Designing a minibinder against a Microgenomates thioesterase domain

The target is a thioesterase domain-containing protein from the Microgenomates group of bacteria, and the sequence shown may be only one domain of it. Its site combines an exposed β-strand edge, a neighbouring helix and several loops.

Target sequence: MISICHSRTLAENWQISQNLAMLLELSPMSSIKERLAELEQKELLVESTEKYTIETNIDPYGQHLHHTGSLKLFEKVRTHIFEEHGMPAKMMAEEHGLWGFVYEISVRYSGQIAKGAEVEVTSRIFLSRPALLSFHQTINIDGQDLVEAIVGVALVNRDGKPVIIPDWILNNLRPPESS

Starting binder, 74 residues: MKRYLLIVYVKNKETGEEIFKPGPLERIILIEEENVEDIAEYLLELTKNLVKSMYPEEDFELTYELIEIKEDEQ

Computed backbone of the complex, before any changes:
Amino acid sequence: MISICHSRTLAENWQISQNLAMLLELSPMSSIKERLAELEQKELLVESTEKYTIETNIDPYGQHLHHTGSLKLFEKVRTHIFEEHGMPAKMMAEEHGLWGFVYEISVRYSGQIAKGAEVEVTSRIFLSRPALLSFHQTINIDGQDLVEAIVGVALVNRDGKPVIIPDWILNNLRPPESS
Amino acid sequence: MKRYLLIVYVKNKETGEEIFKPGPLERIILIEEENVEDIAEYLLELTKNLVKSMYPEEDFELTYELIEIKEDEQ
């Protein structure tokens, strides 16, 4: 049984019901490893690796990347991937009325990342549902994963409602077909 | 791993009217460690940026609920 502290009338809860129903169709109590195994059954659109030196978003004691700093780095990489594929956030918003909305986030922290460390951020983008892009992202040093996340991103319109990912977006992400 | 529902209410400051209808924005957080409050705060920052991009001329206010989802609760 799922317990929700805040309740609304049935008519006022339809958005909550839709979002919760969508999430319940994804294995709701699985580990990141189990979720990744399910995700690997879906269409892979992009795989990338980017290199960074950790200089910002440091904890208050000046020693390591803050937990939220890892999430900000993942977001920076997601934005950059879309830009490289012809879909800068400004164009998406102004020309298409679409915004990225982080609908679900699963994260595991396996080790701390020192200020000044040189890291790789790996990203794999899957079409996990018609309206959901799922990003498997890691921050690693020498192949050792120190932060791992699965981030479910919907594209929402101005009303905050998710849309089915348009084919032109999927085609911009997909590798060119060979014939 | 613990599951949380983050519910974010976005209201126009002058009218008190909710910007998103029929209801608030919902997110699911799954985490193995005790950092859910940091993640929720980050997601609130994302929501502020989203709303500013959607409605740059509006003054708005965010409030939220963070609820642990327990499947075995009776």

At the start, the binder's second strand pairs with target Y103 to V107, while its helix lies against target W99, V102, L71 and K72. Residues below belong to the binder unless labelled as the target's. All structures and binding effects here are computed predictions, not experimental measurements.

1. The first candidate carries Y55H, in a loop where tyrosine rests against target R158 and hydrogen-bonds to its backbone. The substitution is predicted to improve binding and becomes the running best. Histidine keeps both interactions with a smaller polar ring, so the contacts do not explain the gain.

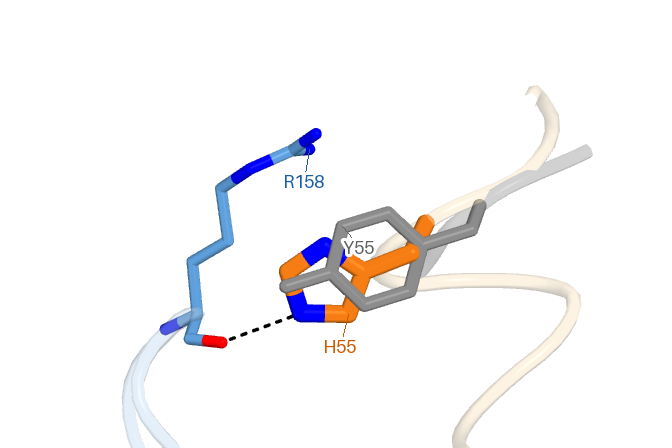
Y55H beside target R158, with the old side chain gray, the new one orange and target residues blue. Only one of the repeated predictions is pictured each time, with dashes for its possible hydrogen bonds; only those that persist from model to model count as bonds in the text.

2. I29Y replaces a second-strand isoleucine that packs against target I105. This candidate ranks lower. Tyrosine still reaches that residue, but the helix loses contacts, including L43 with target V102. The bulkier ring may disturb how the helix sits beside the paired strands.

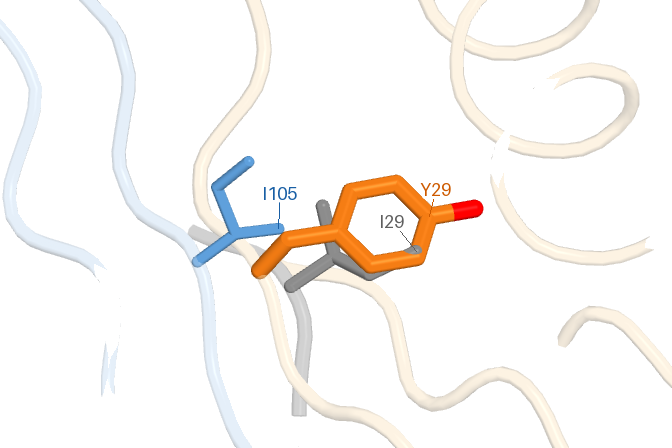
I29Y beside target I105.

3. P22G, I31D, N35I and L50M come together. In the loops, P22 grazes target K161 and N35 touches target H67; second-strand I31 meets target V107, and helical L50 meets target W99 and F101. Binding is predicted to strengthen, and all four substitutions enter the running best. G22 remains peripheral and D31 has no stable contact, while I35 adds target Y109 and M50 keeps both aromatic partners. Nonpolar packing against these rings plausibly helps, but no substitution can be credited alone.

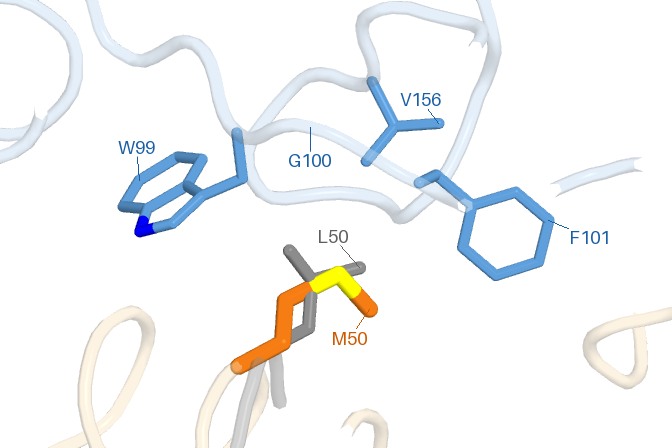
L50M with target W99, G100, F101 and V156.

4. Next are L25N, L30V, I35L and E45R. L25 contacts target F101, L30 contacts target R35 and S106, I35 lies against target H67 and Y109, and E45 forms a salt bridge with target K72. The combination is predicted to impair binding. In a shifted pose, L35 keeps its partners, but N25 loses the ring, V30 falls short of target R35, and R45 puts positive charge beside the target lysine. Lost packing and repulsion probably both contribute.

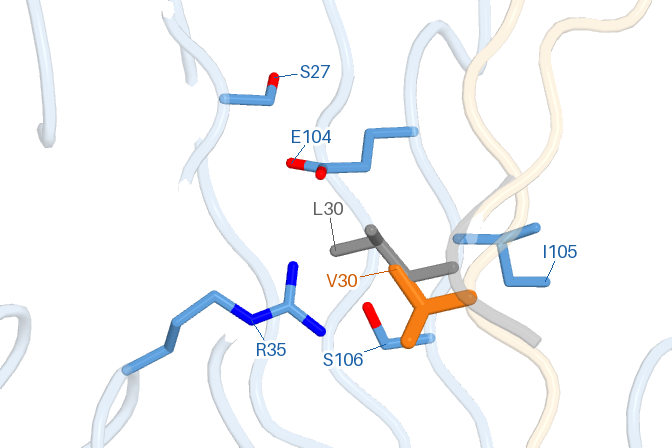
L30V with target R35, I105 and S106.

5. This candidate combines D38L, E41R, L66I and K70E. On the helix, D38 touches target T68 and E41 brushes target I2. L66, in the third strand, pairs with target C5, and K70 beyond it makes backbone bonds to target R8 and L10. It ranks far lower. The pose shifts, and of the four new residues only L38 holds a steady contact. Losing the pairing with the target's N-terminal segment is a likely cost, though the substitution responsible is unclear.

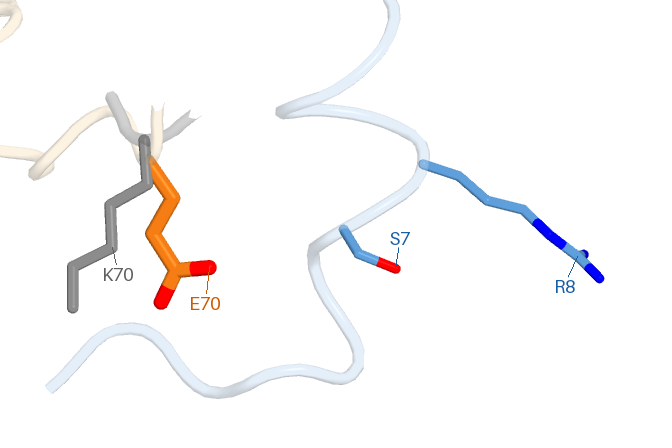
K70E with target S7 and R8.

6. P24L changes a loop proline with no lasting target contact. Predicted binding weakens. Leucine reaches target F101, but L25 and R27 lose that ring, and R27 also loses its hydrogen bond to target V102. Proline may help by holding the entry to the second strand in shape.

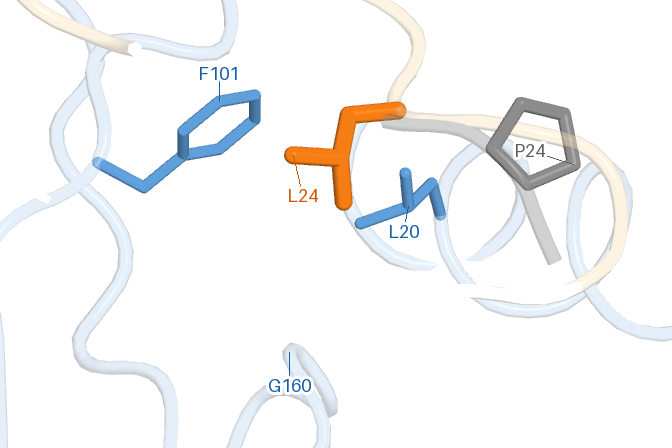
P24L with target L20, F101 and G160.

7. I29S alters the isoleucine that now only skims target I105. The candidate ranks much lower. The pose shifts and S29 makes backbone bonds to target I105 and V107, suggesting that the strand slips in register. Since tyrosine also fares worse, a medium-sized, strand-favoring hydrophobe seems to keep this segment aligned.

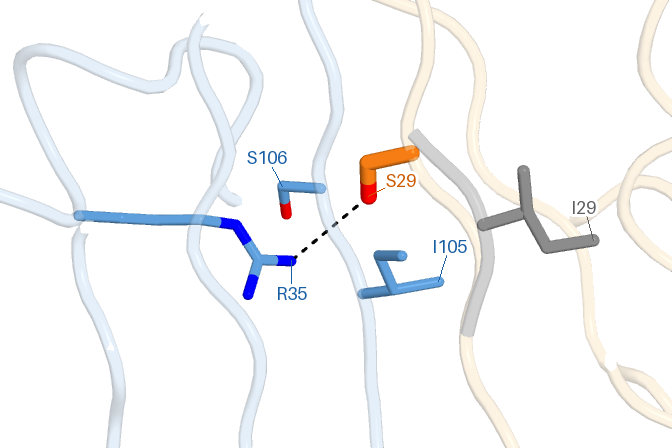
I29S with target R35, I105 and S106, the old binder overlaid on the new pose.

8. L30N replaces the strand leucine that lies against target R35 and S106 and pairs with target I105. This is predicted to impair binding severely. No reliable pose emerges, so new contacts cannot be read. Asparagine is polar and a poor strand former, and probably cannot supply leucine's packing, which valine also only partly preserves.

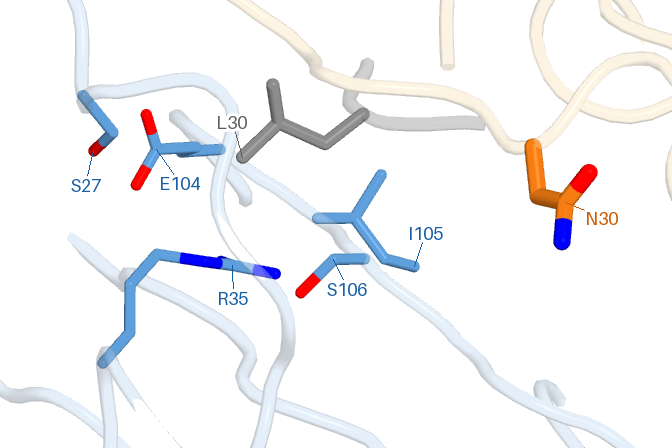
L30N overlaid on the earlier design's pose, with target R35, I105 and S106.

9. R27N comes with E37Q, E41Q and L46I. Second-strand R27 packs against target F101 and V102 and hydrogen-bonds to the latter's backbone. On the helix, E37 touches target I2, E41 grazes it, and L46 grazes target V102. The set ranks lower. As the pose shifts, I46 packs more closely, but neither glutamine holds a contact and N27 only brushes target Y103. Arginine's lost reach is a plausible cause.

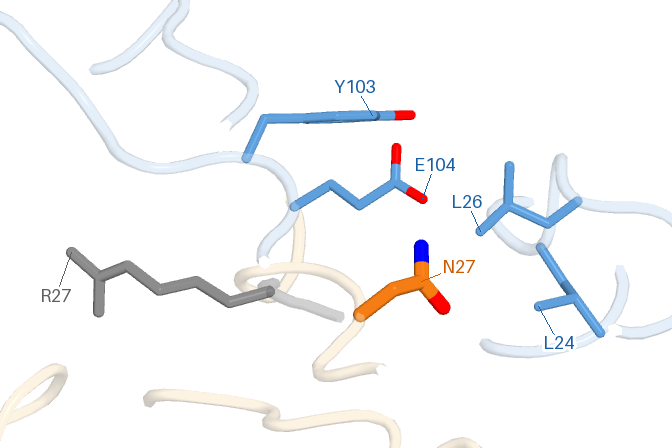
R27N with target L26, Y103 and E104, the old binder overlaid on the new pose.

10. D38L is now tested alone, at the helix position touching target T68. Predicted binding is essentially unchanged, and the running best keeps aspartate. Leucine adds target H67 while I35 loses it, perhaps an even trade. This suggests the large drop in candidate 5 involves its other substitutions.

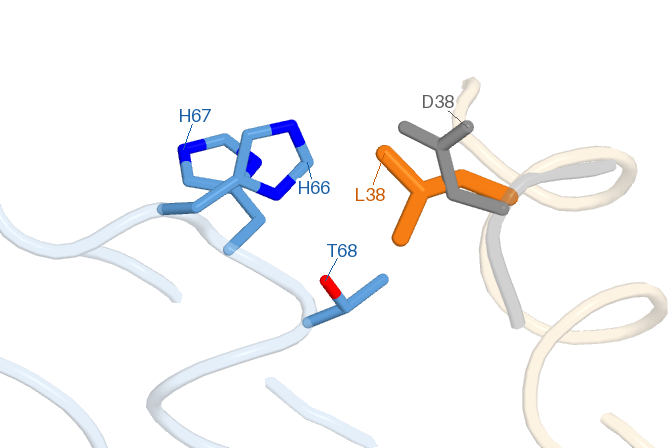
D38L with target H66, H67 and T68.

11. Here the substitutions are E33K, Y42H, E65K and E71D. Loop residue E33 contacts target R108 and Y109, and helical Y42 packs against target L71 and K72, bonding to the former's backbone. Third-strand E65 forms a salt bridge with target R8, while E71 skims target L10 and M29. Binding is predicted to weaken sharply. In a different pose, both lysines lack steady contacts, H42 lacks the hydrogen bond, and D71 meets target P28. Reversing charges beside two target arginines is a likely, though unisolated, cause.

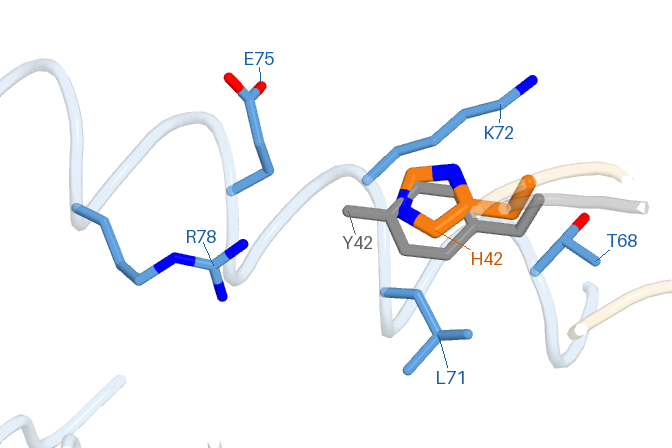
Y42H with target L71, K72 and E75.

12. R27S, on its own, removes the arginine that spans target F101 and V102. It ranks lower. Serine merely brushes target Y103 and E104, the pose shifts, and E33 loses its hold on target R108 and Y109. As with asparagine, the side chain seems too short to provide both packing and the hydrogen bond.

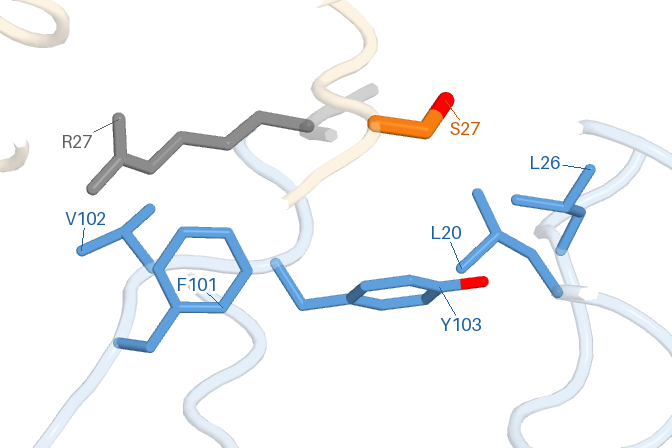
R27S with target F101, V102 and Y103.

13. R27S returns with E32D, E33D and I35D. Besides R27's contacts with target F101 and V102, this involves loop residues E32, loosely near target R108, E33, against target R108 and Y109, and I35, against target H67 and Y109. The candidate is predicted to impair binding. S27 takes over I28's strand pairing, suggesting another slip, and among the aspartates only D35 keeps a contact, with target H67. Negative charge alone appears insufficient to hold this loop, although R27S could itself account for the decline.

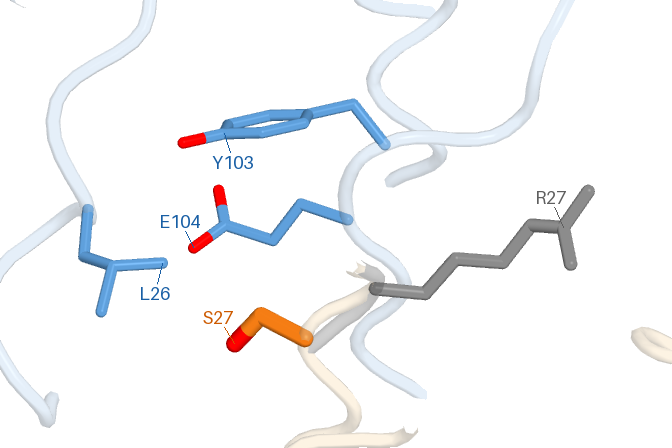
R27S with target L26, Y103 and E104, the old binder overlaid on the new pose.

14. R3V, E33Y, L44M and I69Y are spread across the binder. First-strand R3 contacts target L26 and M29 and bonds to the backbone of target S27. E33 meets target R108 and Y109, helical L44 meets target I2, and third-strand I69 meets target L10. The result ranks far lower. In the shifted pose, V3 keeps only target M29, Y69 moves onto that same residue, and Y33 and M44 have no stable partners. The drop may reflect several anchors failing together.

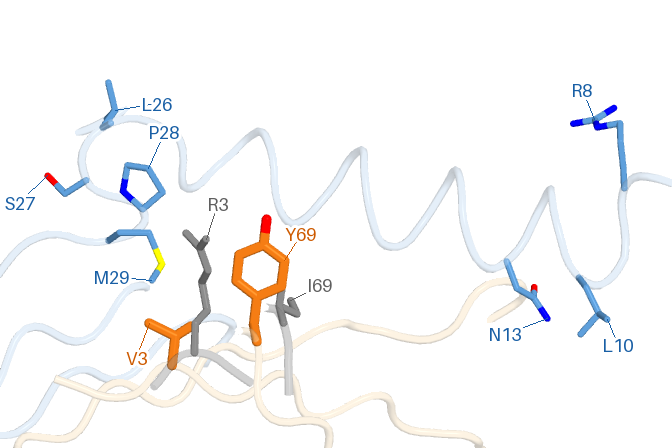
R3V and I69Y with target L10, L26, S27 and M29.

15. R3Q accompanies D38S, L43V and L46I. R3 holds the target loop from L26 to M29; on the helix, D38 touches target T68, L43 packs against target V102, and L46 grazes it. Predicted binding is weaker. Q3 contacts target P28 and M29 without the backbone hydrogen bond, S38 bonds to target H67, and I46 takes over target V102 as V43 withdraws. These gains apparently fail to offset the shortening at positions 3 and 43.

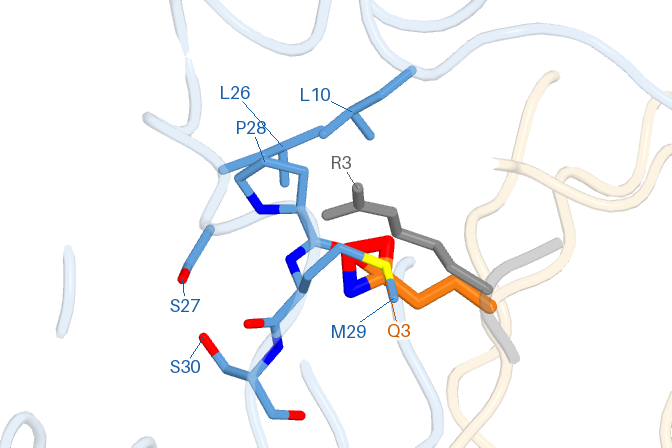
R3Q with target L26, S27, P28 and M29.

16. E33Q, D38L, E41D and I69L alter residues that respectively touch target R108 and Y109, touch target T68, brush target I2 and pack against target L10. The candidate ranks about level, so the running best stands. Q33 keeps target R108 and the backbone bond to target Y109, L38 adds target H67, D41 has no steady partner, and L69 moves to target N13 and L23. Length and hydrogen bonding may matter more than charge at position 33.

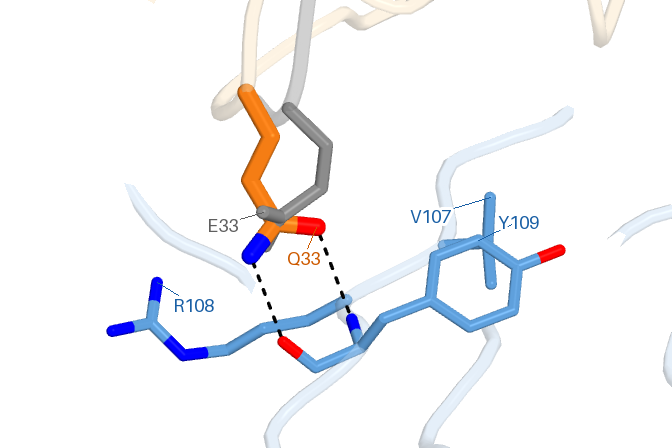
E33Q with target V107, R108 and Y109.

17. E26D shortens a second-strand glutamate that rests against target S17. It is predicted to weaken binding. Aspartate loses that contact and only grazes target F101, while R27's packing on target V102 and E33's contacts also lapse. With charge unchanged, shorter reach or poorer strand propensity is the probable cause.

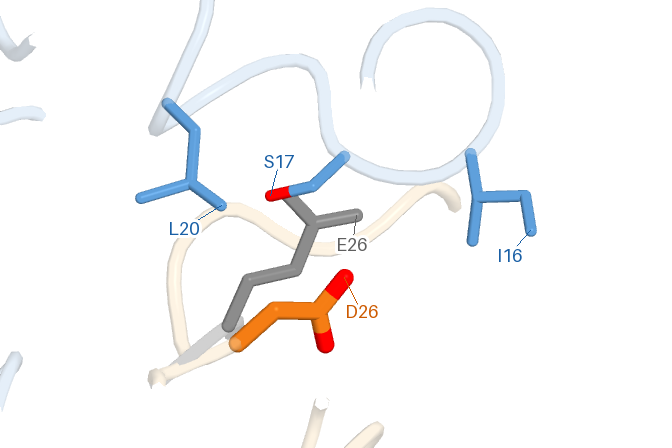
E26D with target I16, S17 and L20.

The overall best is candidate 3, carrying P22G, I31D, N35I, L50M and Y55H. It ranks far higher than the start, and its interface is predicted with confidence.

Final binder: MKRYLLIVYVKNKETGEEIFKGGPLERIILDEEEIVEDIAEYLLELTKNMVKSMHPEEDFELTYELIEIKEDEQ

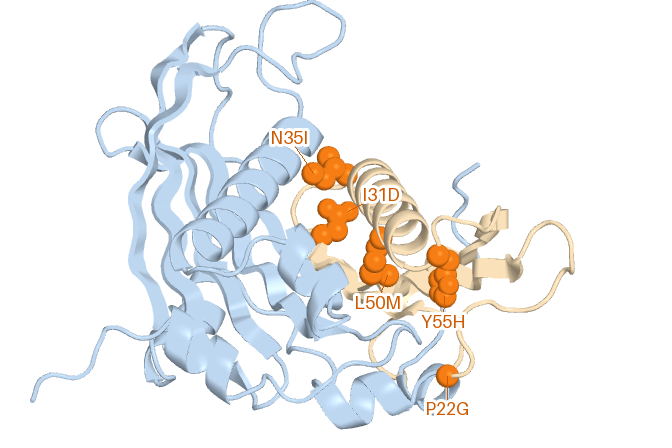
The final complex, with the target pale blue, the binder pale orange and side chains that differ from the start as orange spheres.

The predictions favor a binder whose second strand stays in register along target Y103 to I105. That strand does best with proline at 24 leading into it, long glutamate and arginine side chains at 26 and 27, isoleucine at 29 and leucine at 30. Histidine at 55 is preferred to tyrosine beside target R158.

With less certainty, because these changes come in groups, they favor hydrophobes at 35 against target H67 and Y109 and at 50 against target W99 and F101. The same caveat applies to keeping R3, Y42, glutamate or glutamine at 33, acids at 45 and 65 facing target K72 and R8, and the pairing of residues 66 to 70 with the target's N-terminal segment. Position 38 tolerates aspartate or leucine. The changes to avoid are short polar replacements in the second strand, a bulky ring at 29 and, probably, positive charges facing the target's basic residues.